Designing a minibinder against a bacterial DUF5618 protein

The target was a bacterial DUF5618 domain-containing protein.

Target sequence: MKELVRYLDNAKELLRKSPIEGNHYTDEKYVKSACGVAYLGVLKAIEEHLLKKGLTKKELPKKVEEYRNALQKYVSVHNGKLLKEFDDLYDELHIAGYYRGLLHRVDIVKGALKSAEEFIEELK

Starting minibinder: LSEEEKEAIYSAHLDAVADAFEALHLGFLADVEAKTGITAEGFVNFDKLNPSAETLSTIQDITDDPDALFAETMERLEEEHDEALQ

The predicted pose of the binder on its target:
Amino acid sequence: MKELVRYLDNAKELLRKSPIEGNHYTDEKYVKSACGVAYLGVLKAIEEHLLKKGLTKKELPKKVEEYRNALQKYVSVHNGKLLKEFDDLYDELHIAGYYRGLLHRVDIVKGALKSAEEFIEELK
Amino acid sequence: LSEEEKEAIYSAHLDAVADAFEALHLGFLADVEAKTGITAEGFVNFDKLNPSAETLSTIQDITDDPDALFAETMERLEEEHDEALQ
Repeated sequence: MKELVRYLDNAKELLRKSPIEGNHYTDEKYVKSACGVAYLGVLKAIEEHLLKKGLTKKELPKKVEEYRNALQKYVSVHNGKLLKEFDDLYDELHIAGYYRGLLHRVDIVKGALKSAEEFIEELK
Repeated sequence: LSEEEKEAIYSAHLDAVADAFEALHLGFLADVEAKTGITAEGFVNFDKLNPSAETLSTIQDITDDPDALFAETMERLEEEHDEALQ
């Protein structure tokens, strides 16, 4: 619980460290790290939910496919919406934002963090 | 601690997080180059490289392998932040 709040708060504050010019963040170091931290927050939310379902720490997922499978198996919240949201967050935060460094527009980056926040709230 | 001291400690913590993620990213780029030959500059323009299915699979495996290291690094940094606030 405490760690989840810190991850999203840290991601938002990392974004605030980057200057903005013409609706774009200019310091990619902070944007990339914000996306990486937000993605870890998403993973932690899944893990905390699985622990509440009775999984042990050893049974927690370690790779993206295992997180997806666990969402399908243990999280029966709505018609697969959470799985689609997770896949979108993986693509946007982990791949596009962190590894590829492709996110620069303020509205797009803030929207991605908002989506992570909403995903985490649904798993509470 | 004063509010100014707490804010300075938090700012330093955030910079440590950003630095750690940059270091992990550099390690990722080195692994990509070692296993695929794609340089860091080439990886930025990855879509333009038209890579083979084998190369895509290799990059996906590298992308997925370090998640535990990211989590461990964050846990360590959060502990250091908590200690600094005492």

Every structure and binding outcome described here was predicted by computation, not observed in an experiment.

1. The first round made the change F43Y in the binder's second helix, where the phenylalanine lay against the target's Y99 and R100. Predicted binding was improved, and this variant became the reference, the design to build on and compare against. The tyrosine rested on the same residues, so the contacts did not explain why an added hydroxyl helped.

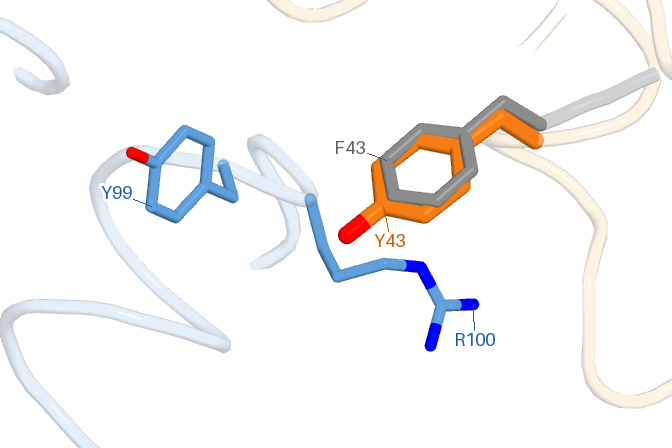
F43Y beside target Y99 and R100, with the old side chain in gray, the new one in orange and target residues in blue. Dashes in these pictures mark polar contacts in a single prediction; some don't hold up in repeat predictions, and the text doesn't count them.

2. D67E lengthened an acidic side chain in the third helix that only grazed the target, near Y39, K63 and H94 among others. Predicted binding was essentially unchanged, and the aspartate stayed. The glutamate reached far enough to hydrogen bond with target Y39, but the cost of ordering a longer side chain may have offset that bond.

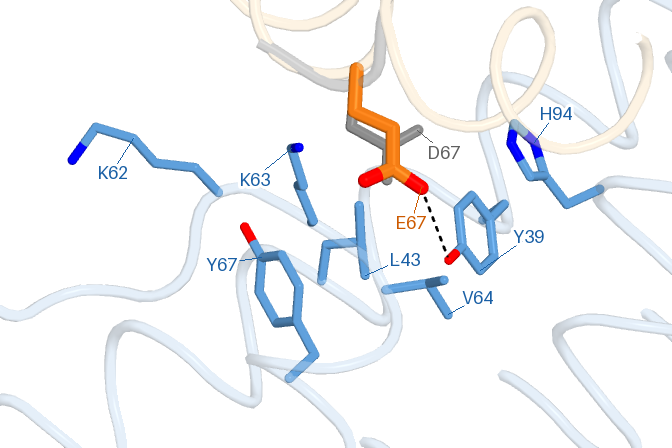
D67E and its target neighbors, including Y39, K63, V64 and H94.

3. Y10T and L14T came together in the first helix. The tyrosine had hydrogen bonded to target N10 and leaned on E13, while the leucine sat against target N10, E13, L14 and K17. The pair was predicted to be tolerated but was not carried forward. Binder T10 had no lasting contact, whereas T14 still met target E13, L14 and K17. Farther off, binder Y43 and F70 lost their packing against target Y99. Neither of the larger original side chains seemed essential.

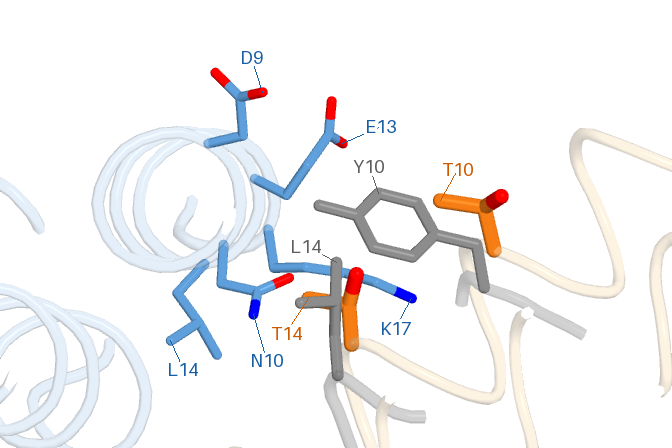
Y10T and L14T opposite target D9, N10, E13, L14 and K17.

4. D19Q removed the charge from a first-helix residue that formed a salt bridge with target K29. The variant scored about level with the reference and was set aside. The glutamine found no steady partner, and binder A18 also lost touch with K29. The bridge was probably worth little, as is common for charge pairs exposed to water.

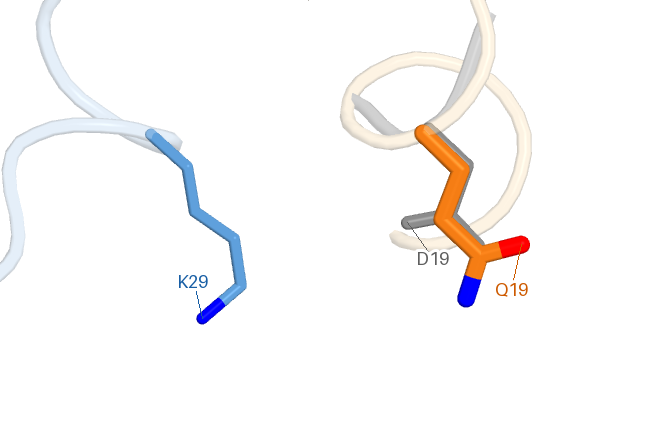
D19Q next to target K29.

5. V17L enlarged a first-helix side chain that just brushed the target's L14 and V37. It made no real difference to predicted binding, so the valine remained. The leucine settled against target N10, a polar residue that may have offered little reward for extra hydrocarbon surface.

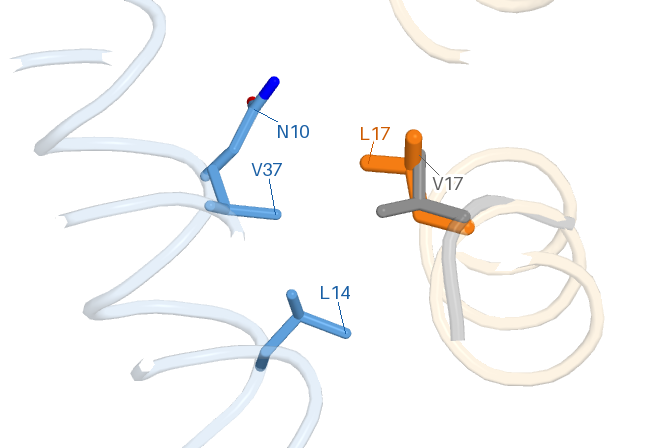
V17L with target N10, L14 and V37.

6. E22W put a large aromatic ring in the first helix, where the glutamate had rested on target K29. In silico the variant performed much like the reference, and it was not kept. The tryptophan spread across target E28, K29 and K32, and binder T63 and D64 picked up contacts. However, binder H25 lost its packing and hydrogen bond with target Y99, so gains and losses may have cancelled.

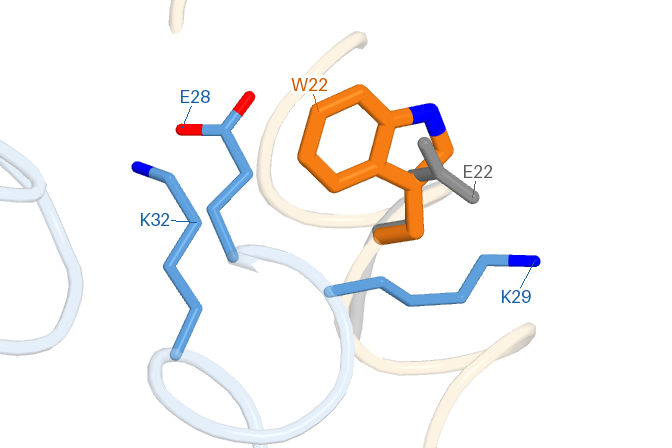
E22W alongside target E28, K29 and K32.

7. H25R replaced a first-helix histidine that lay against the target's Y98 and Y99, hydrogen bonding through its own backbone to Y98 and through its side chain to the backbone of Y99. The variant was predicted to bind more tightly and became the reference. The arginine preserved those interactions, added a hydrogen bond to the backbone of Y98 and ran alongside target K32. That brought like charges close, but binder E22 formed a salt bridge with K32, which may have eased the repulsion. Arginine's reach and its ability to donate hydrogen bonds to backbone carbonyls were the likely advantages.

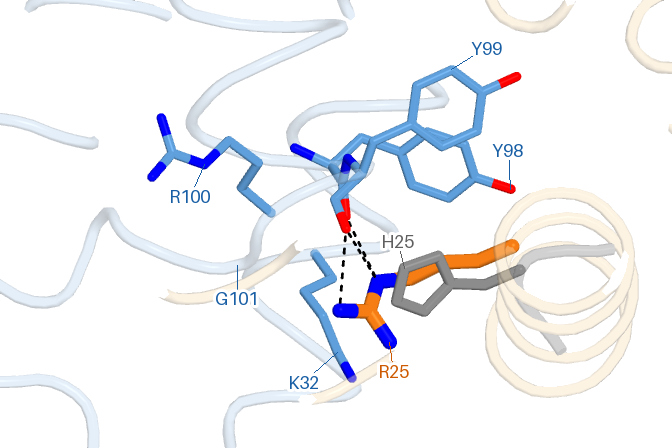
H25R among target K32, Y98, Y99, R100 and G101.

8. Near the end of the third helix, H81D exchanged a histidine that hydrogen bonded to target R6 for an aspartate. Predicted binding was reduced, and the histidine stayed. The new contacts did not account for this, since the aspartate formed a salt bridge with R6 and binder F21 gained contact with target L40. One possibility was crowding of negative charge, as binder E78 and D82 were already paired with the same arginine.

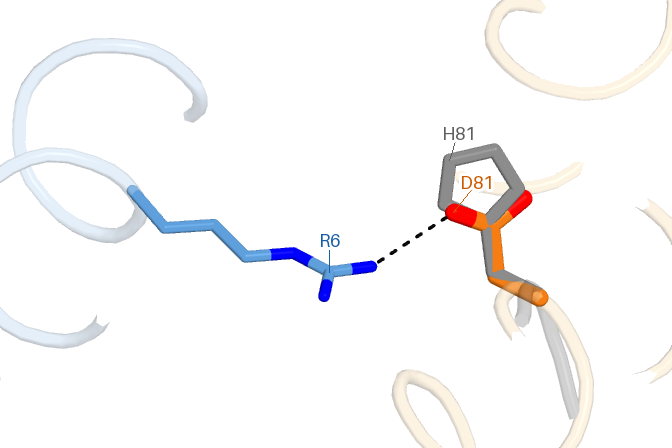
H81D beside target R6.

9. Q60I swapped a third-helix glutamine, hydrogen bonded to target Y90, for a branched hydrophobic residue. The change was predicted to be neutral and was not adopted. The isoleucine made no persistent contact with the target, which suggested that the hydrogen bond had contributed little.

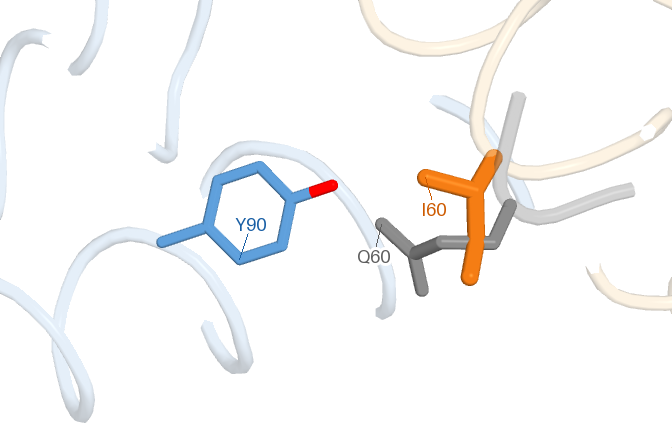
Q60I near target Y90.

10. This round combined E3S and S11D in the first helix. Binder E3 had no regular partner on the target, while S11 hydrogen bonded to target K17. Predicted binding stayed about the same, and neither change was retained. The serine at position 3 was likewise unengaged, and D11 turned the hydrogen bond into a salt bridge. Binder D15 already paired with that lysine, so another acid may have had little to add.

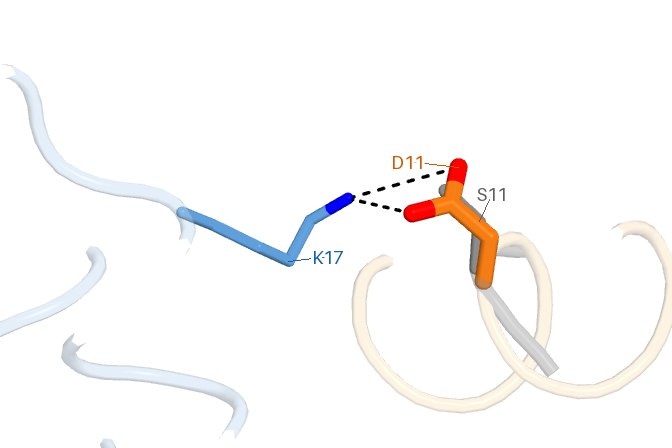
S11D facing target K17.

11. A18Y introduced a bulky ring in the first helix, where the alanine's methyl group nestled against target K29 and Y30. The variant scored far below the reference and was dropped. The tyrosine held on to K29 alone, and neighboring polar links broke: binder S11 with target K17, binder D15 with target Y30, and binder D19 with target K29. The rigid ring probably did not fit and pushed this stretch of helix out of position.

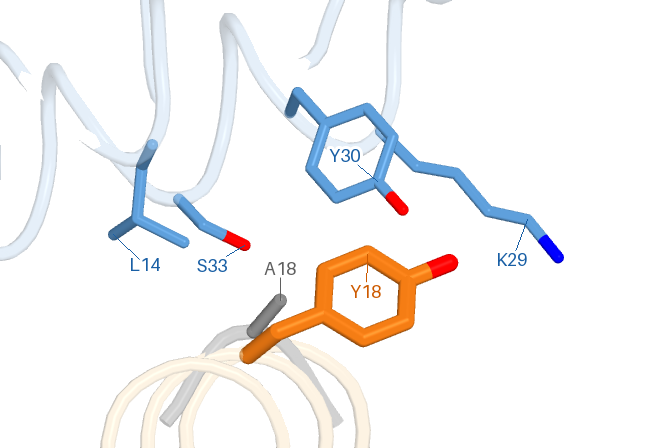
A18Y with target L14, K29, Y30 and S33.

12. F21M altered a first-helix residue whose ring covered the target's S33, G36, V37 and Y98, and whose backbone hydrogen bonded to Y98. The change was predicted to be tolerated, though the reference kept its phenylalanine. Methionine reproduced all of those contacts. The site apparently accepted a sizable hydrophobic side chain whether or not it was aromatic.

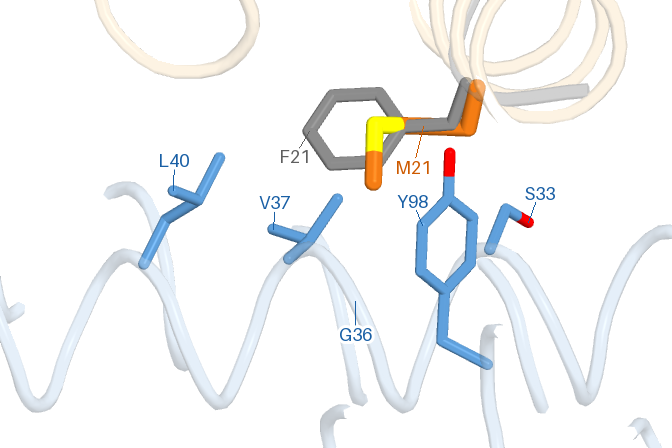
F21M among target S33, G36, V37, L40 and Y98.

13. Y43E placed an acid in the second helix, where the tyrosine lay on target Y99 and R100 and by now also made a backbone hydrogen bond to R100. The variant underperformed in silico, so the tyrosine stayed. Although its charge complemented the arginine, the glutamate formed no stable contact. Binder D47 also lost its salt bridge with target R100, and binder T63 its packing against target Y99. Since phenylalanine and tyrosine had both engaged this patch, a broad ring seemed to matter more than an opposite charge.

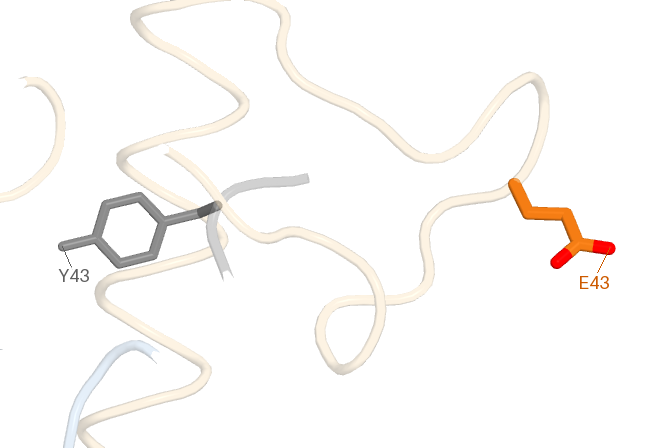
Y43E, with the old binder superimposed on the new pose and no target residue near enough to be drawn.

14. F46Y added a hydroxyl to a second-helix ring that had only glancing contact with target R100. Predicted binding was effectively unchanged, and the reference stood. The tyrosine rested more fully on R100, while binder Y43 lost its backbone hydrogen bond to that residue, perhaps an even trade.

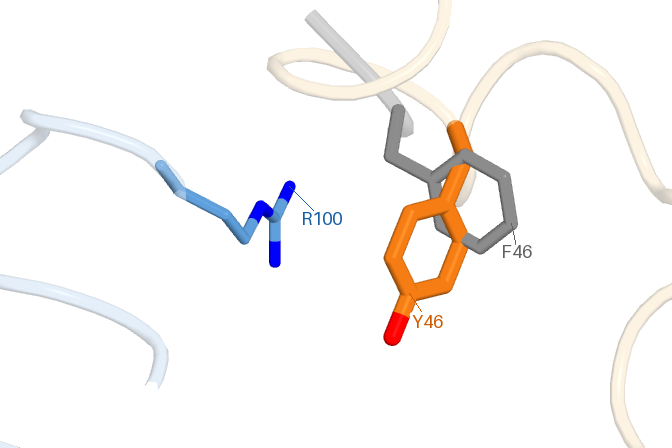
F46Y next to target R100.

15. E78M took the charge from a third-helix position where glutamate had lain along target R6, formed a salt bridge with it and hydrogen bonded to target N10. This variant outperformed the reference in silico and replaced it. The methionine fitted against target R6 and Y7, with a backbone hydrogen bond to R6. Nearby, binder M74 gained contact with target N10 and V37, and binder H13 took over from Y10 in hydrogen bonding to N10. Broader nonpolar packing probably outweighed the lost salt bridge, and thinning the acids around R6 would also fit the result of round 8.

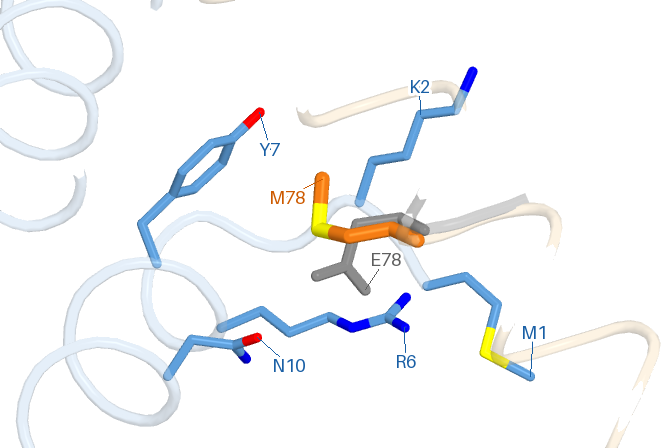
E78M and nearby target residues, including R6, Y7 and N10.

16. F46I in the second helix was paired with F70L in the third. Binder F46 had merely skimmed target R100, whereas F70 sat among target L40, H94, Y98 and Y99. Together the changes were predicted to be advantageous, and both entered the reference. I46 remained at the fringe of R100, and L70 retained only Y98. Elsewhere, binder F21 met target L40, binder P66 met target Y99, and binder D64 formed a salt bridge with target K63, although binder Y43 lost its backbone bond to R100. Smaller side chains may have let the surrounding residues seat better, but neither change could be credited alone.

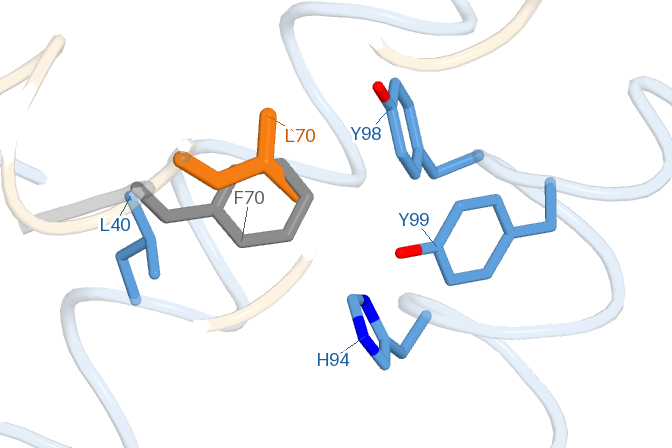
F70L surrounded by target L40, H94, Y98 and Y99.

17. V44R put a long, positive side chain in the second helix, where the valine's link to the target was a backbone hydrogen bond to R100. The variant scored on a par with the reference and was not taken up. The arginine kept that bond and added a salt bridge with target E28, packing against L102, and hydrogen bonds to H104 and the backbones of R100 and G101. These contacts left the flat result unexplained, though immobilizing an arginine and stripping away its water can be costly.

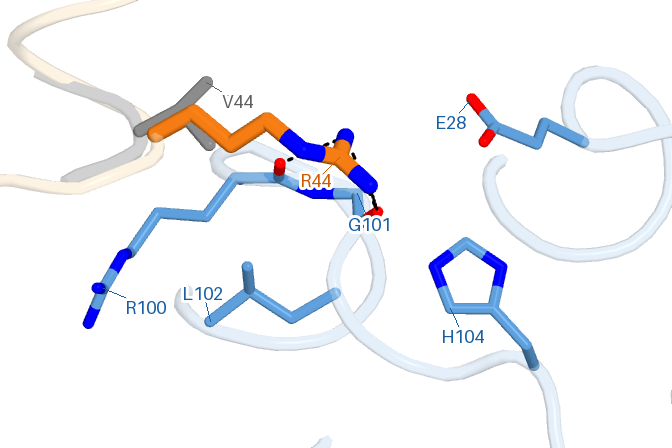
V44R with target E28, R100, G101, L102 and H104.

18. F21L and R25H were made together in the first helix. The phenylalanine had covered target S33, G36, V37, L40 and Y98, while the arginine lay against target K32, Y98 and Y99 and bonded to the backbones of both tyrosines. The variant was predicted to bind more weakly and was discarded. L21 no longer reached V37 or L40, H25 lacked the bond to the backbone of Y98, and the salt bridge between binder E22 and target K32 disappeared. Undoing round 7 plausibly contributed, but the leucine's share could not be separated out.

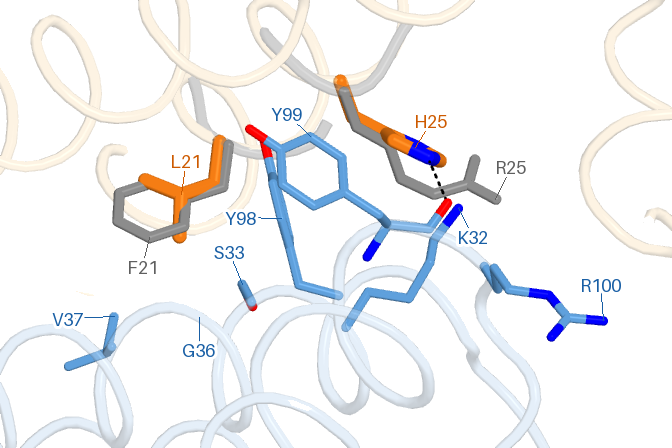
F21L and R25H opposite target residues including K32, S33, V37, Y98 and Y99.

19. A18M gave a long, flexible side chain to the first-helix position where alanine touched target K29 and Y30. Predicted binding was about unchanged, and the alanine was retained. The methionine kept both neighbors and extended to target S33, while binder D19 lost its salt bridge with K29. Compared with round 11, this suggested that a chain able to bend could find room where a rigid ring could not.

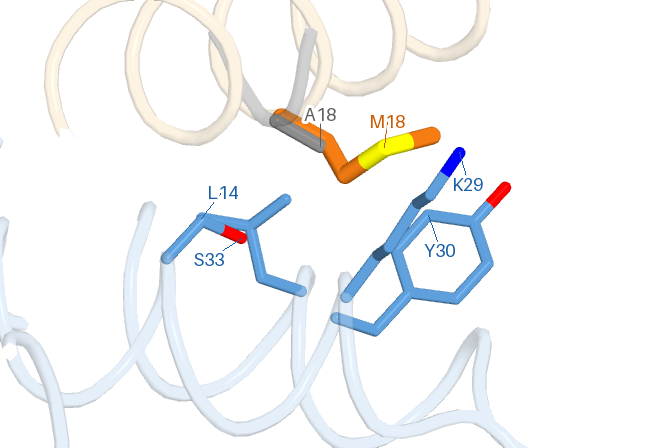
A18M beside target L14, K29, Y30 and S33.

The best design overall was the one from round 16, carrying H25R, F43Y, F46I, F70L and E78M. It scored far above the starting design, and its interface was predicted with confidence.

Final sequence: LSEEEKEAIYSAHLDAVADAFEALRLGFLADVEAKTGITAEGYVNIDKLNPSAETLSTIQDITDDPDALLAETMERLMEEHDEALQ

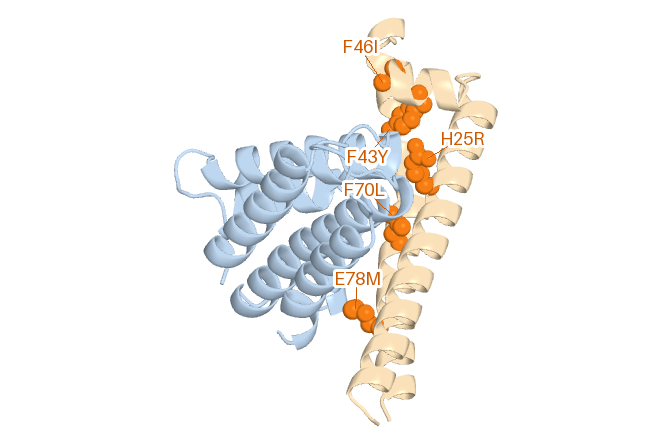
The whole final complex, with the target in pale blue, the binder in pale orange and the side chains that differ from the start as orange spheres.

The predictions favored a binder that gathered all three helices around the target's Y98, Y99 and R100. At binder position 21 they suited a sizable hydrophobic residue, phenylalanine or methionine, spanning target S33, G36, V37 and Y98. They preferred arginine to histidine at 25, where it bonded to the target's backbone, and an aromatic ring at 43, with tyrosine ahead of phenylalanine. Isoleucine at 46 and leucine at 70 were favored as a pair over the phenylalanines.

Around target R6, Y7 and N10, the predictions favored methionine over glutamate at binder position 78, packing alongside M74. Salt bridges from binder D15, D47, D64, E75 and D82 to the target's basic residues were also part of the modelled interface, although their individual worth was not tested.

The changes to avoid, by these predictions, were a bulky, rigid ring at binder position 18, an acid at 43 or 81, and the combination of leucine at 21 with histidine at 25. Extra contacts or salt bridges at positions 11, 17, 22, 44 and 67 brought no predicted gain, so a good fit at the main sites appeared to count for more than simply adding interactions.